The most distinctive feature of this site is a phenylalanine that the target, a phage tail protein, offers to the binder from a helix. Around it lie polar and acidic helix residues, and beside it the target's first strand. The binder is a nanobody, and its residues are numbered sequentially along the chain shown.

Target: MLTINTNGKVLELKFGLGELNAVDKALGLEIEKINLGEGFEMLVPKLQTANPLALAKIIPALTLNQPGRPKTEDEVLEVLKAVKEQFGSLQAFCDAVLNEMKHHFLTQDLVKDIEVTVPTQTTVQ

Starting binder: QVQLVESGGGLVQPGGSLRLSCVASGFTVSTNVMNWFRQAPGKEREFVAGVYGIDGFAYYADSVKGRFTVSRDDAKNTVYLQMNSLKPEDTGVYYCKRWSLSTGESLWGQGTQVTVSS

That phenylalanine is target F87. In the starting complex, binder residues F47 (framework) and Y59 (CDR2) pack on it. CDR2 also reaches target N99 and H103 through D55, while W99 in CDR3 covers target I4, N5 and Q86. Every structure and every effect on binding described here comes from a prediction model, not from a laboratory test.

In each round, edits are made to the best design so far, the incumbent. Before reading each outcome, try to guess it from the contacts at stake.

### Round 1: positions 35, 57 and 99

The edits are N to T at position 35, F to I at position 57 and W to Q at position 99. In the incumbent, the N35 side chain hydrogen-bonds to the backbone of target Q86, F57 packs on target D95, A96 and N99, and W99 packs on I4, N5 and Q86. Together, applied to this binder, they yield a much looser predicted binder of the target. The model gives no reliable placement for the new side chains. Two aromatic rings disappear at once, which may explain much of the loss, though no single edit can be blamed. The incumbent stays.

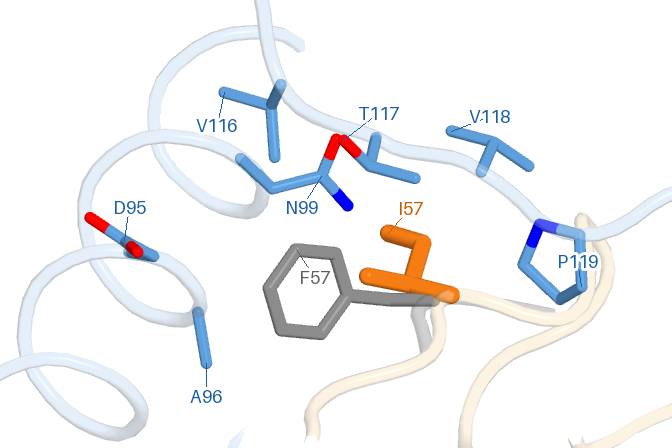
Close-up of F to I at position 57, with the old side chain gray, the new one orange and the target's residues, including D95, A96 and N99, blue; the variant is laid onto the earlier design's pose. Each close-up shows one of several predicted models, with close polar atoms joined by dashes; the description keeps to bonds found in a majority of the models.

### Round 2: positions 55, 57 and 59

All three edits fall in CDR2: D to R at position 55, F to L at position 57 and Y to K at position 59. D55 hydrogen-bonds to target N99 and H103, F57 packs on D95, A96 and N99, and Y59 packs on F87 and A92. Judged against the incumbent, the variant's predicted hold on the target is far looser. Its new contacts can't be read with confidence. Reversing the charge at position 55 is a likely contributor, but the three edits are not separated. The incumbent stays.

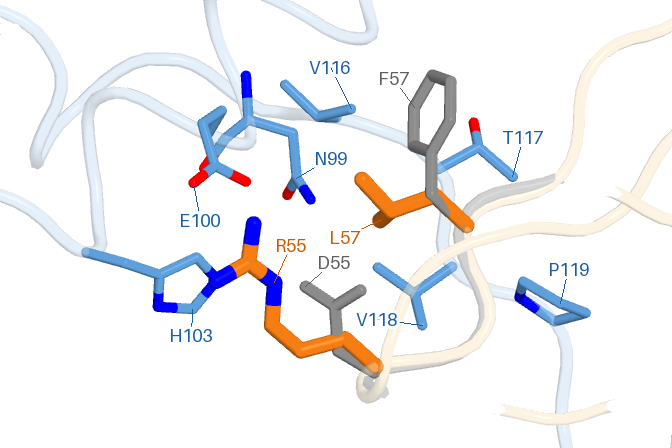
Close-up of D to R at position 55 and F to L at position 57, laid onto the earlier design's pose, near target N99, E100 and H103.

### Round 3: positions 55 and 103

Here D becomes S at position 55 and T becomes F at position 103. D55 holds target N99 and H103 by hydrogen bonds; T103, in CDR3, only grazes V10. When you put both edits into the binder, predicted affinity for the target falls sharply. No trustworthy pose shows what replaces the old contacts. Serine keeps some polarity but lacks aspartate's negative charge, a plausible part of the loss. The incumbent stays.

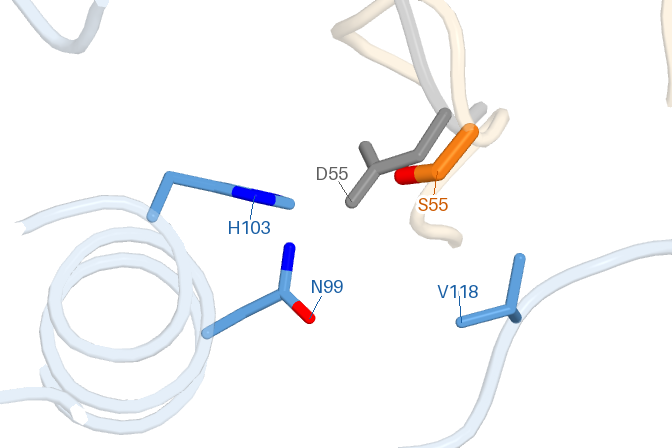
Close-up of D to S at position 55, laid onto the earlier design's pose, with target N99, H103 and V118.

### Round 4: positions 33 and 56

The edits are V to I at position 33, in CDR1, and G to D at position 56, in CDR2. V33 makes slight contact with target Q86, and G56 with V118 and P119. If the binder is given both, it will likely bind the target worse. The modelled interface is too uncertain to interpret. Aspartate puts a charge near two nonpolar target residues, which may be unfavorable, but the isoleucine could also matter. The incumbent stays.

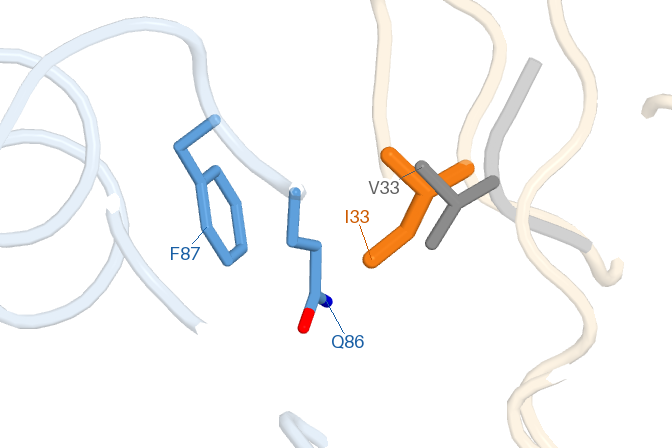
Close-up of V to I at position 33, with target Q86 and F87.

### Round 5: positions 52, 56 and 57

CDR2 takes Y to R at position 52, G to F at position 56 and F to Y at position 57. Y52 packs on target L2 and hydrogen-bonds to the backbone of M1 and L2. G56 lightly meets V118 and P119, and F57 packs on D95, A96 and N99. Due to these edits, the interaction is predicted to be severely undermined. The model can't settle the new arrangement. Trading an aromatic ring for a charged chain at position 52 may hurt, but the blame remains shared. The incumbent stays.

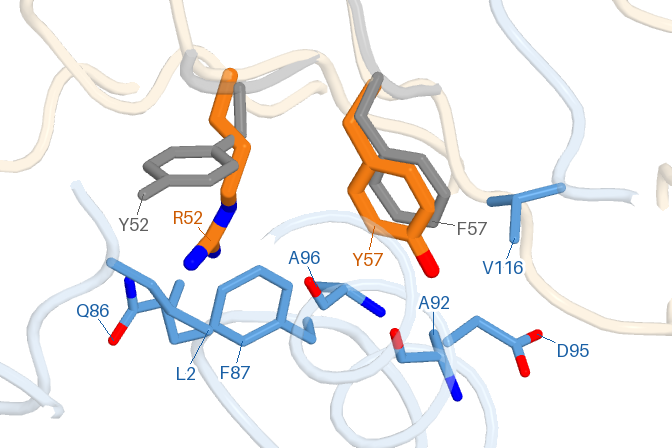
Close-up of Y to R at position 52 and F to Y at position 57, laid onto the earlier design's pose, near target L2, F87, D95 and A96.

### Round 6: positions 58 and 99

Now A becomes P at position 58 and W becomes F at position 99. A58 packs on target P119; W99 packs on I4, N5 and Q86. Predicted affinity after the two edits stands below that of the incumbent. The new contacts are unresolved. Proline restricts the backbone, and phenylalanine is smaller than tryptophan; either could be responsible. The incumbent stays.

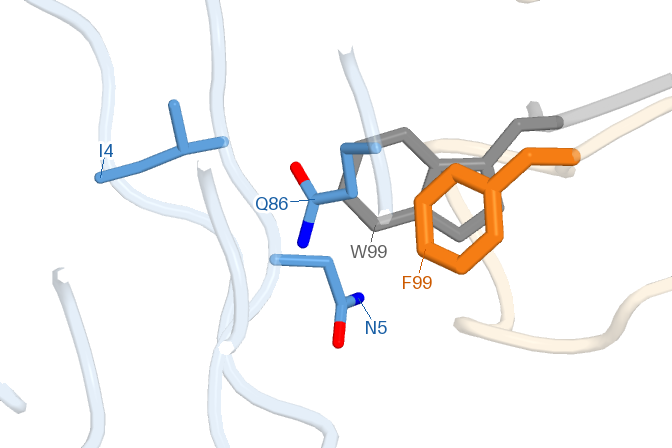
Close-up of W to F at position 99, with target I4, N5 and Q86.

### Round 7: positions 55 and 104

D to S at position 55 returns, this time with G to I at position 104. D55 hydrogen-bonds to target N99 and H103, while G104 sits lightly against N5 and V10. The pair, applied to this binder, yields a much looser predicted binder of the target. Again no dependable contacts emerge. The serine has now appeared in two large losses with different partners, which makes it a suspect, though not a proven one. The incumbent stays.

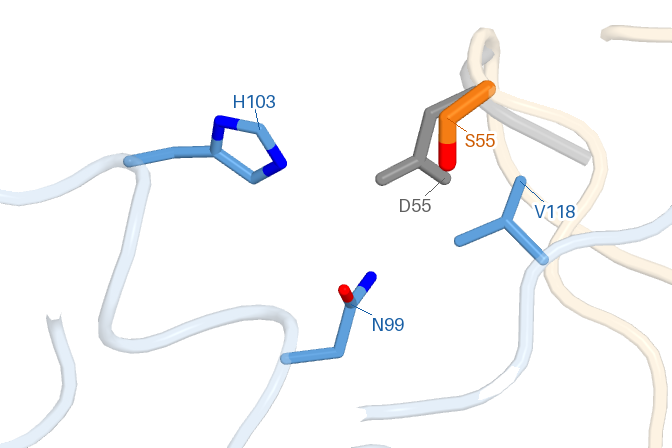
Close-up of D to S at position 55, laid onto the earlier design's pose, with target N99, H103 and V118.

### Round 8: positions 52 and 57

The edits are Y to N at position 52 and F to W at position 57. Y52 packs on target L2 and bonds to the backbone of M1 and L2; F57 packs on D95, A96 and N99. Judged against the incumbent, the variant's predicted hold on the target is far looser. Its side chains have no clear modelled positions. Asparagine gives up the ring at position 52, while tryptophan enlarges the one at position 57; the round can't say which costs more. The incumbent stays.

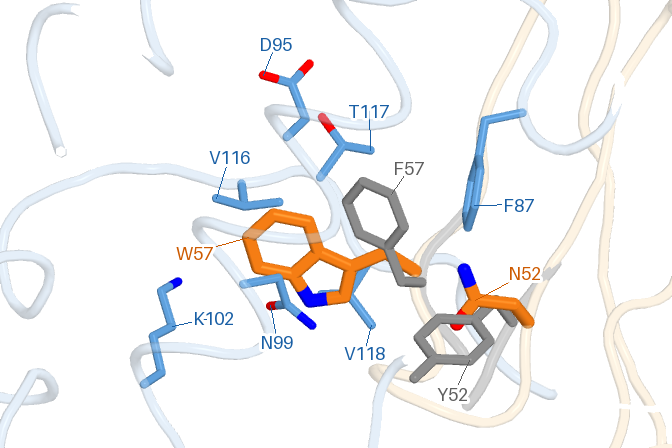
Close-up of F to W at position 57 and Y to N at position 52, laid onto the earlier design's pose, near target F87, D95 and N99.

### Round 9: positions 52 and 99

This round pairs Y to D at position 52 with W to F at position 99. The tyrosine packs on target L2 and bonds to the backbone of M1 and L2, and the tryptophan covers I4, N5 and Q86. When you put both into the binder, predicted affinity for the target falls sharply. The prediction offers no firm replacement contacts. Aspartate loses the aromatic surface and adds a negative charge, a likely but unisolated cause. The incumbent stays.

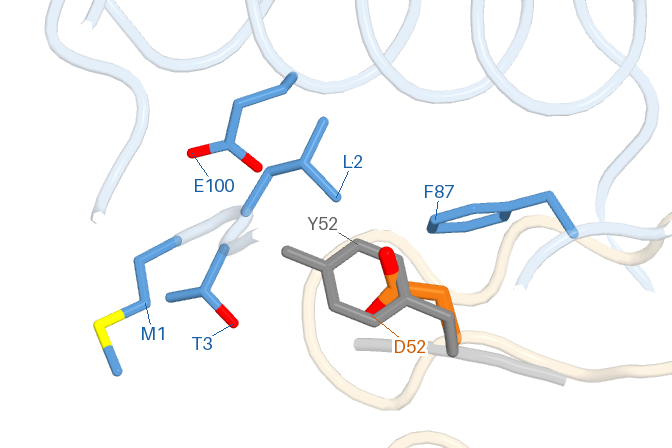
Close-up of Y to D at position 52, laid onto the earlier design's pose, with target M1, L2, T3, F87 and E100.

### Round 10: positions 56 and 99

W to F at position 99 appears again, now with G to A at position 56. W99 packs on target I4, N5 and Q86; G56 only skims V118 and P119. If the binder is given both, it will likely bind the target better. F99 keeps N5 and Q86 but not I4, and A56 has no steady contact. The pose shifts, and Y52 gains F87 and the backbone of T3 while losing the backbone of L2. The smaller ring may permit this shift, though alanine's share is unknown. Both edits carry forward in the new incumbent.

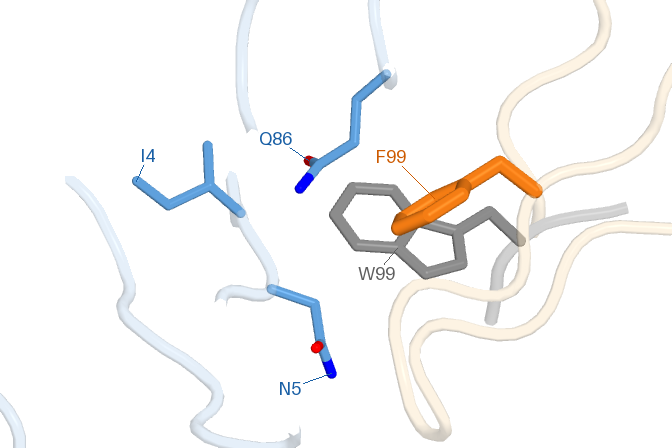
Close-up of W to F at position 99, with target I4, N5 and Q86.

### Round 11: positions 59 and 102

The edits are Y to D at position 59 and S to P at position 102. Y59 packs on target F87 and A92; S102 lies lightly near N5 and V10. Due to these edits, the interaction is predicted to be severely undermined. No new contacts can be assigned. A charged aspartate is a poor substitute for an aromatic ring against phenylalanine and alanine, though the proline may contribute. The incumbent stays.

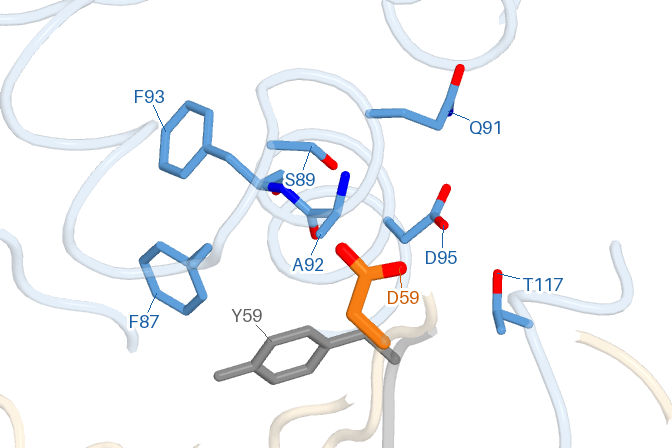
Close-up of Y to D at position 59, laid onto the earlier design's pose, with target residues including F87 and A92.

### Round 12: positions 99 and 104

F becomes Y at position 99 and G becomes L at position 104. F99 packs on target N5 and Q86, and G104 lightly touches N5. Predicted affinity after both edits stands below that of the incumbent. Y99 now packs on E85 and Q86, L104 on N5, and L101 on V10. However, the backbone hydrogen bond from L101 to N5 is lost, as is Y60's packing on P119. Added bulk at position 104 may disturb the loop, but the two edits aren't separated. The incumbent stays.

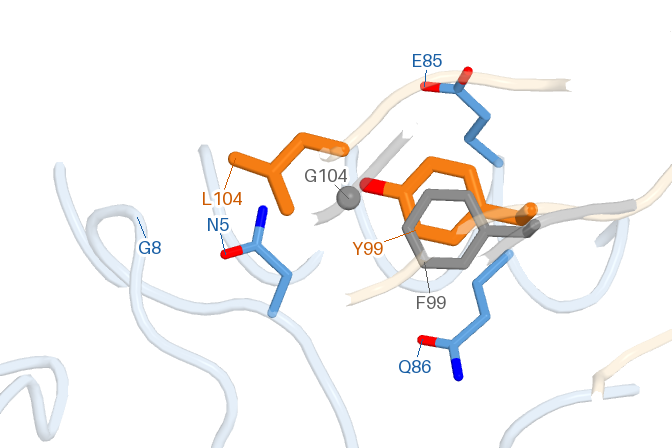
Close-up of F to Y at position 99 and G to L at position 104, with target N5, G8, E85 and Q86.

### Round 13: positions 35 and 52

The edits are N to D at position 35 and Y to W at position 52. N35 hydrogen-bonds to the backbone of target Q86. Y52 packs on L2 and F87 and bonds to the backbone of M1 and T3. The pair, applied to this binder, yields a much looser predicted binder of the target. The resulting contacts are not reliably modelled. Aspartate brings a negative charge close to target E85, a possible source of repulsion, but the tryptophan may also cost affinity. The incumbent stays.

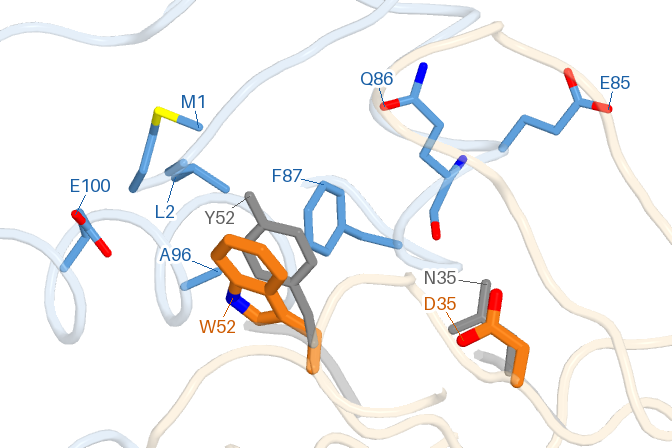
Close-up of Y to W at position 52 and N to D at position 35, with target residues including L2, E85, Q86 and F87.

### Round 14: positions 33 and 101

V becomes L at position 33 and L becomes N at position 101. V33 barely meets target Q86; L101 uses its backbone to hydrogen-bond to N5. Judged against the incumbent, the variant's predicted hold on the target is firmer. L33 packs on F87, while N101 packs on M1 and T3 and hydrogen-bonds to T3. The pose shifts: Y52 gains E100 but loses F87 and the backbone of T3, and Y59 loses A92. Asparagine's polarity suits the new bond to threonine, though leucine may help as well. Both edits carry forward.

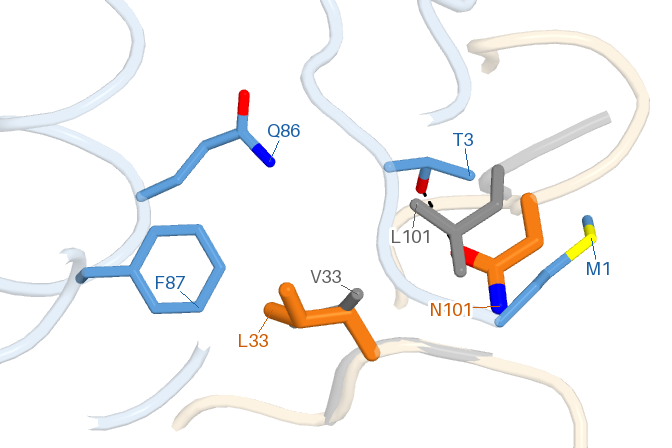
Close-up of L to N at position 101 and V to L at position 33, with the old binder laid onto the new pose, near target M1, T3, Q86 and F87.

### Round 15: positions 55 and 103

The edits are D to L at position 55 and T to Y at position 103. D55 hydrogen-bonds to target N99 and H103; T103 makes light contact with G8 and V10. When you put both into the binder, predicted affinity for the target falls sharply. The new side chains lack a credible pose. Leucine can't replace aspartate's charge or its side-chain hydrogen bonds, which probably matters, whatever the tyrosine adds. The incumbent stays.

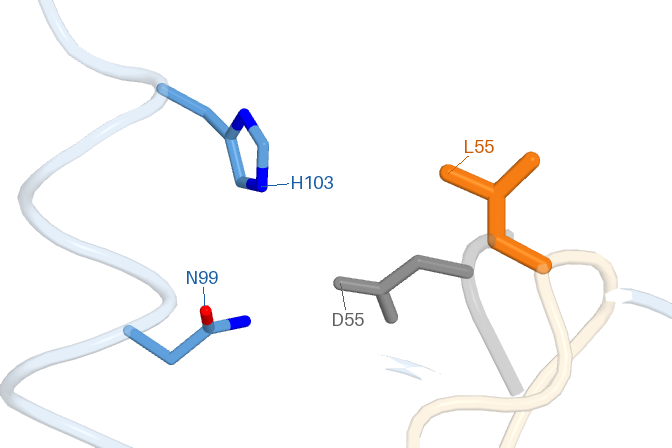
Close-up of D to L at position 55, with target N99 and H103.

### Round 16: positions 52 and 104

Y to W at position 52 joins G to V at position 104. Y52 packs on target L2 and A96 and hydrogen-bonds to E100 and the backbone of A96. G104 makes a backbone hydrogen bond to N5. If the binder is given both edits, it will likely bind the target much worse. W52 packs on M1 and L2, V104 packs on G8 and K9, and Y60 gains P119. Yet all those hydrogen bonds vanish, so the added packing may not repay the lost polar contacts. The incumbent stays.

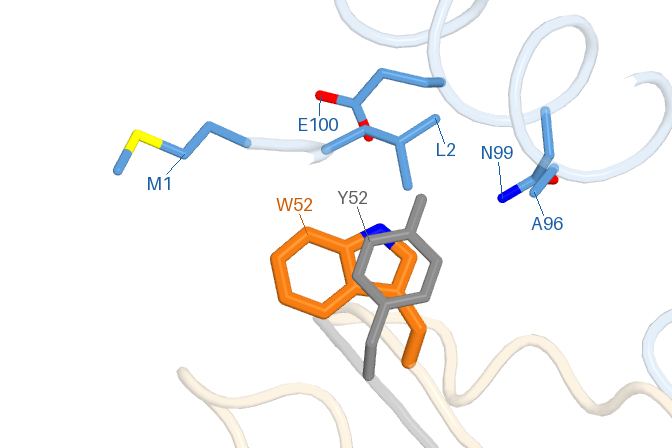
Close-up of Y to W at position 52, with target M1, L2, A96, N99 and E100.

### Round 17: positions 28, 33 and 54

The edits are T to A at position 28, L to T at position 33 and I to P at position 54. T28 has no steady target contact, L33 packs on target F87, and I54 merely brushes H103. Due to these edits, the interaction is predicted to be strongly reinforced. T33 packs on F87 and Q86 and hydrogen-bonds to Q86; neither A28 nor P54 has a steady contact. In the shifted pose, Y52 regains F87 and the backbone of T3 but loses E100. F47 exchanges F87 for A92, and N101 loses M1. Threonine's polarity suits glutamine, a likely contribution, but the three edits arrive together. All carry forward.

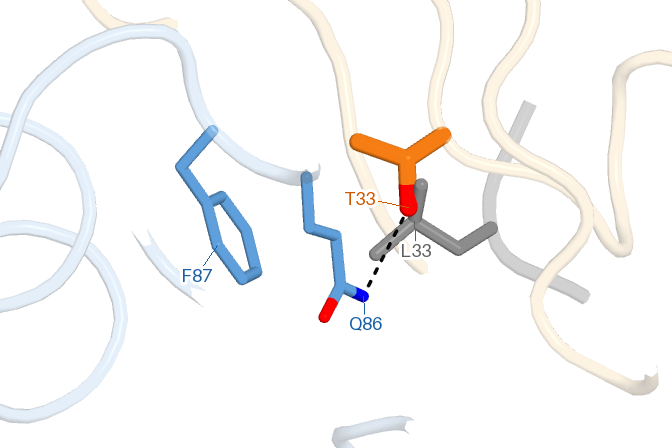
Close-up of L to T at position 33, with target Q86 and F87.

### Round 18: positions 57 and 106

F becomes Y at position 57 and S becomes T at position 106. F57 packs on target D95, A96 and N99; S106 hydrogen-bonds to E85. Predicted affinity after both edits stands far below that of the incumbent. Y57 keeps A96 and N99 but not D95, and T106 only grazes N5. T33 loses its contacts with Q86 and F87, while F47 gains F87 and Y52 gains M1 and E100. The lost polar contacts with E85 and Q86 plausibly outweigh the gains, but neither edit is isolated. The incumbent stays.

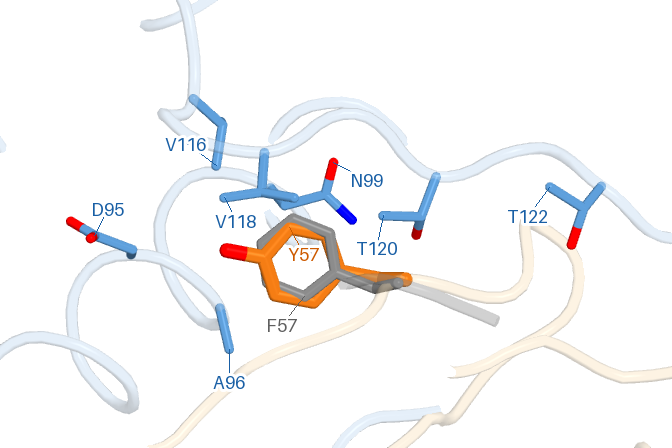
Close-up of F to Y at position 57, with target residues including D95, A96 and N99.

### The best design and what the target wants

The best design overall is the one from round 17, predicted to bind far better than the starting binder. It carries A28, T33, P54, A56, F99 and N101.

Final binder: QVQLVESGGGLVQPGGSLRLSCVASGFAVSTNTMNWFRQAPGKEREFVAGVYGPDAFAYYADSVKGRFTVSRDDAKNTVYLQMNSLKPEDTGVYYCKRFSNSTGESLWGQGTQVTVSS

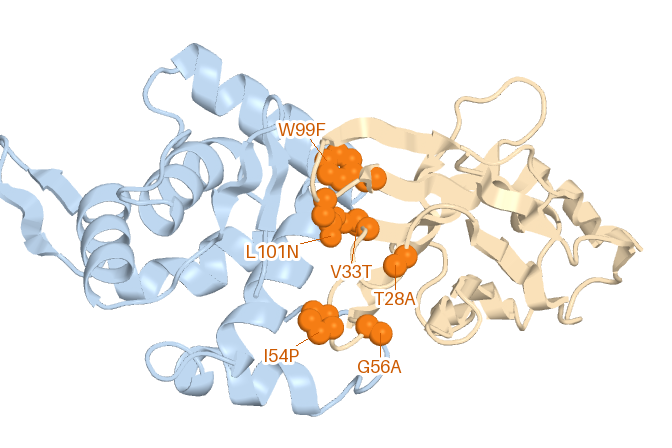
The whole final complex, with the target pale blue, the binder pale orange and the side chains that differ from the start shown as orange spheres.

The predictions favor an aromatic CDR2 surface with one acidic contact. Keep Y52, which combines packing with hydrogen bonds near the target's first strand: arginine, asparagine, aspartate and tryptophan all appear in large losses. Keep F57 against D95, A96 and N99, since neither aliphatic nor other aromatic replacements succeed, and keep Y59 on F87 and A92. Keep D55 facing N99; serine, arginine and leucine all lack its negative charge, and all accompany large losses. Most of these edits came with partners, so the case is consistent rather than proven.

Around Q86, the predictions favor N35, a small polar threonine at position 33 and phenylalanine at position 99. That last preference depends on context: the same phenylalanine also appears in two losing combinations. Asparagine suits position 101, where the final model shows its backbone bonding to N5, as does that of S102. K97 forms a salt bridge with target E85, which S106 also contacts.

Avoid bulk at position 104, where isoleucine, leucine and valine all accompany losses. Be wary of aspartate or phenylalanine at position 56, where alanine is tolerated, and of proline at positions 58 and 102. The improvements at positions 28, 54 and 56 have no clear contact-based explanation, so treat those edits as parts of successful combinations, not as rules.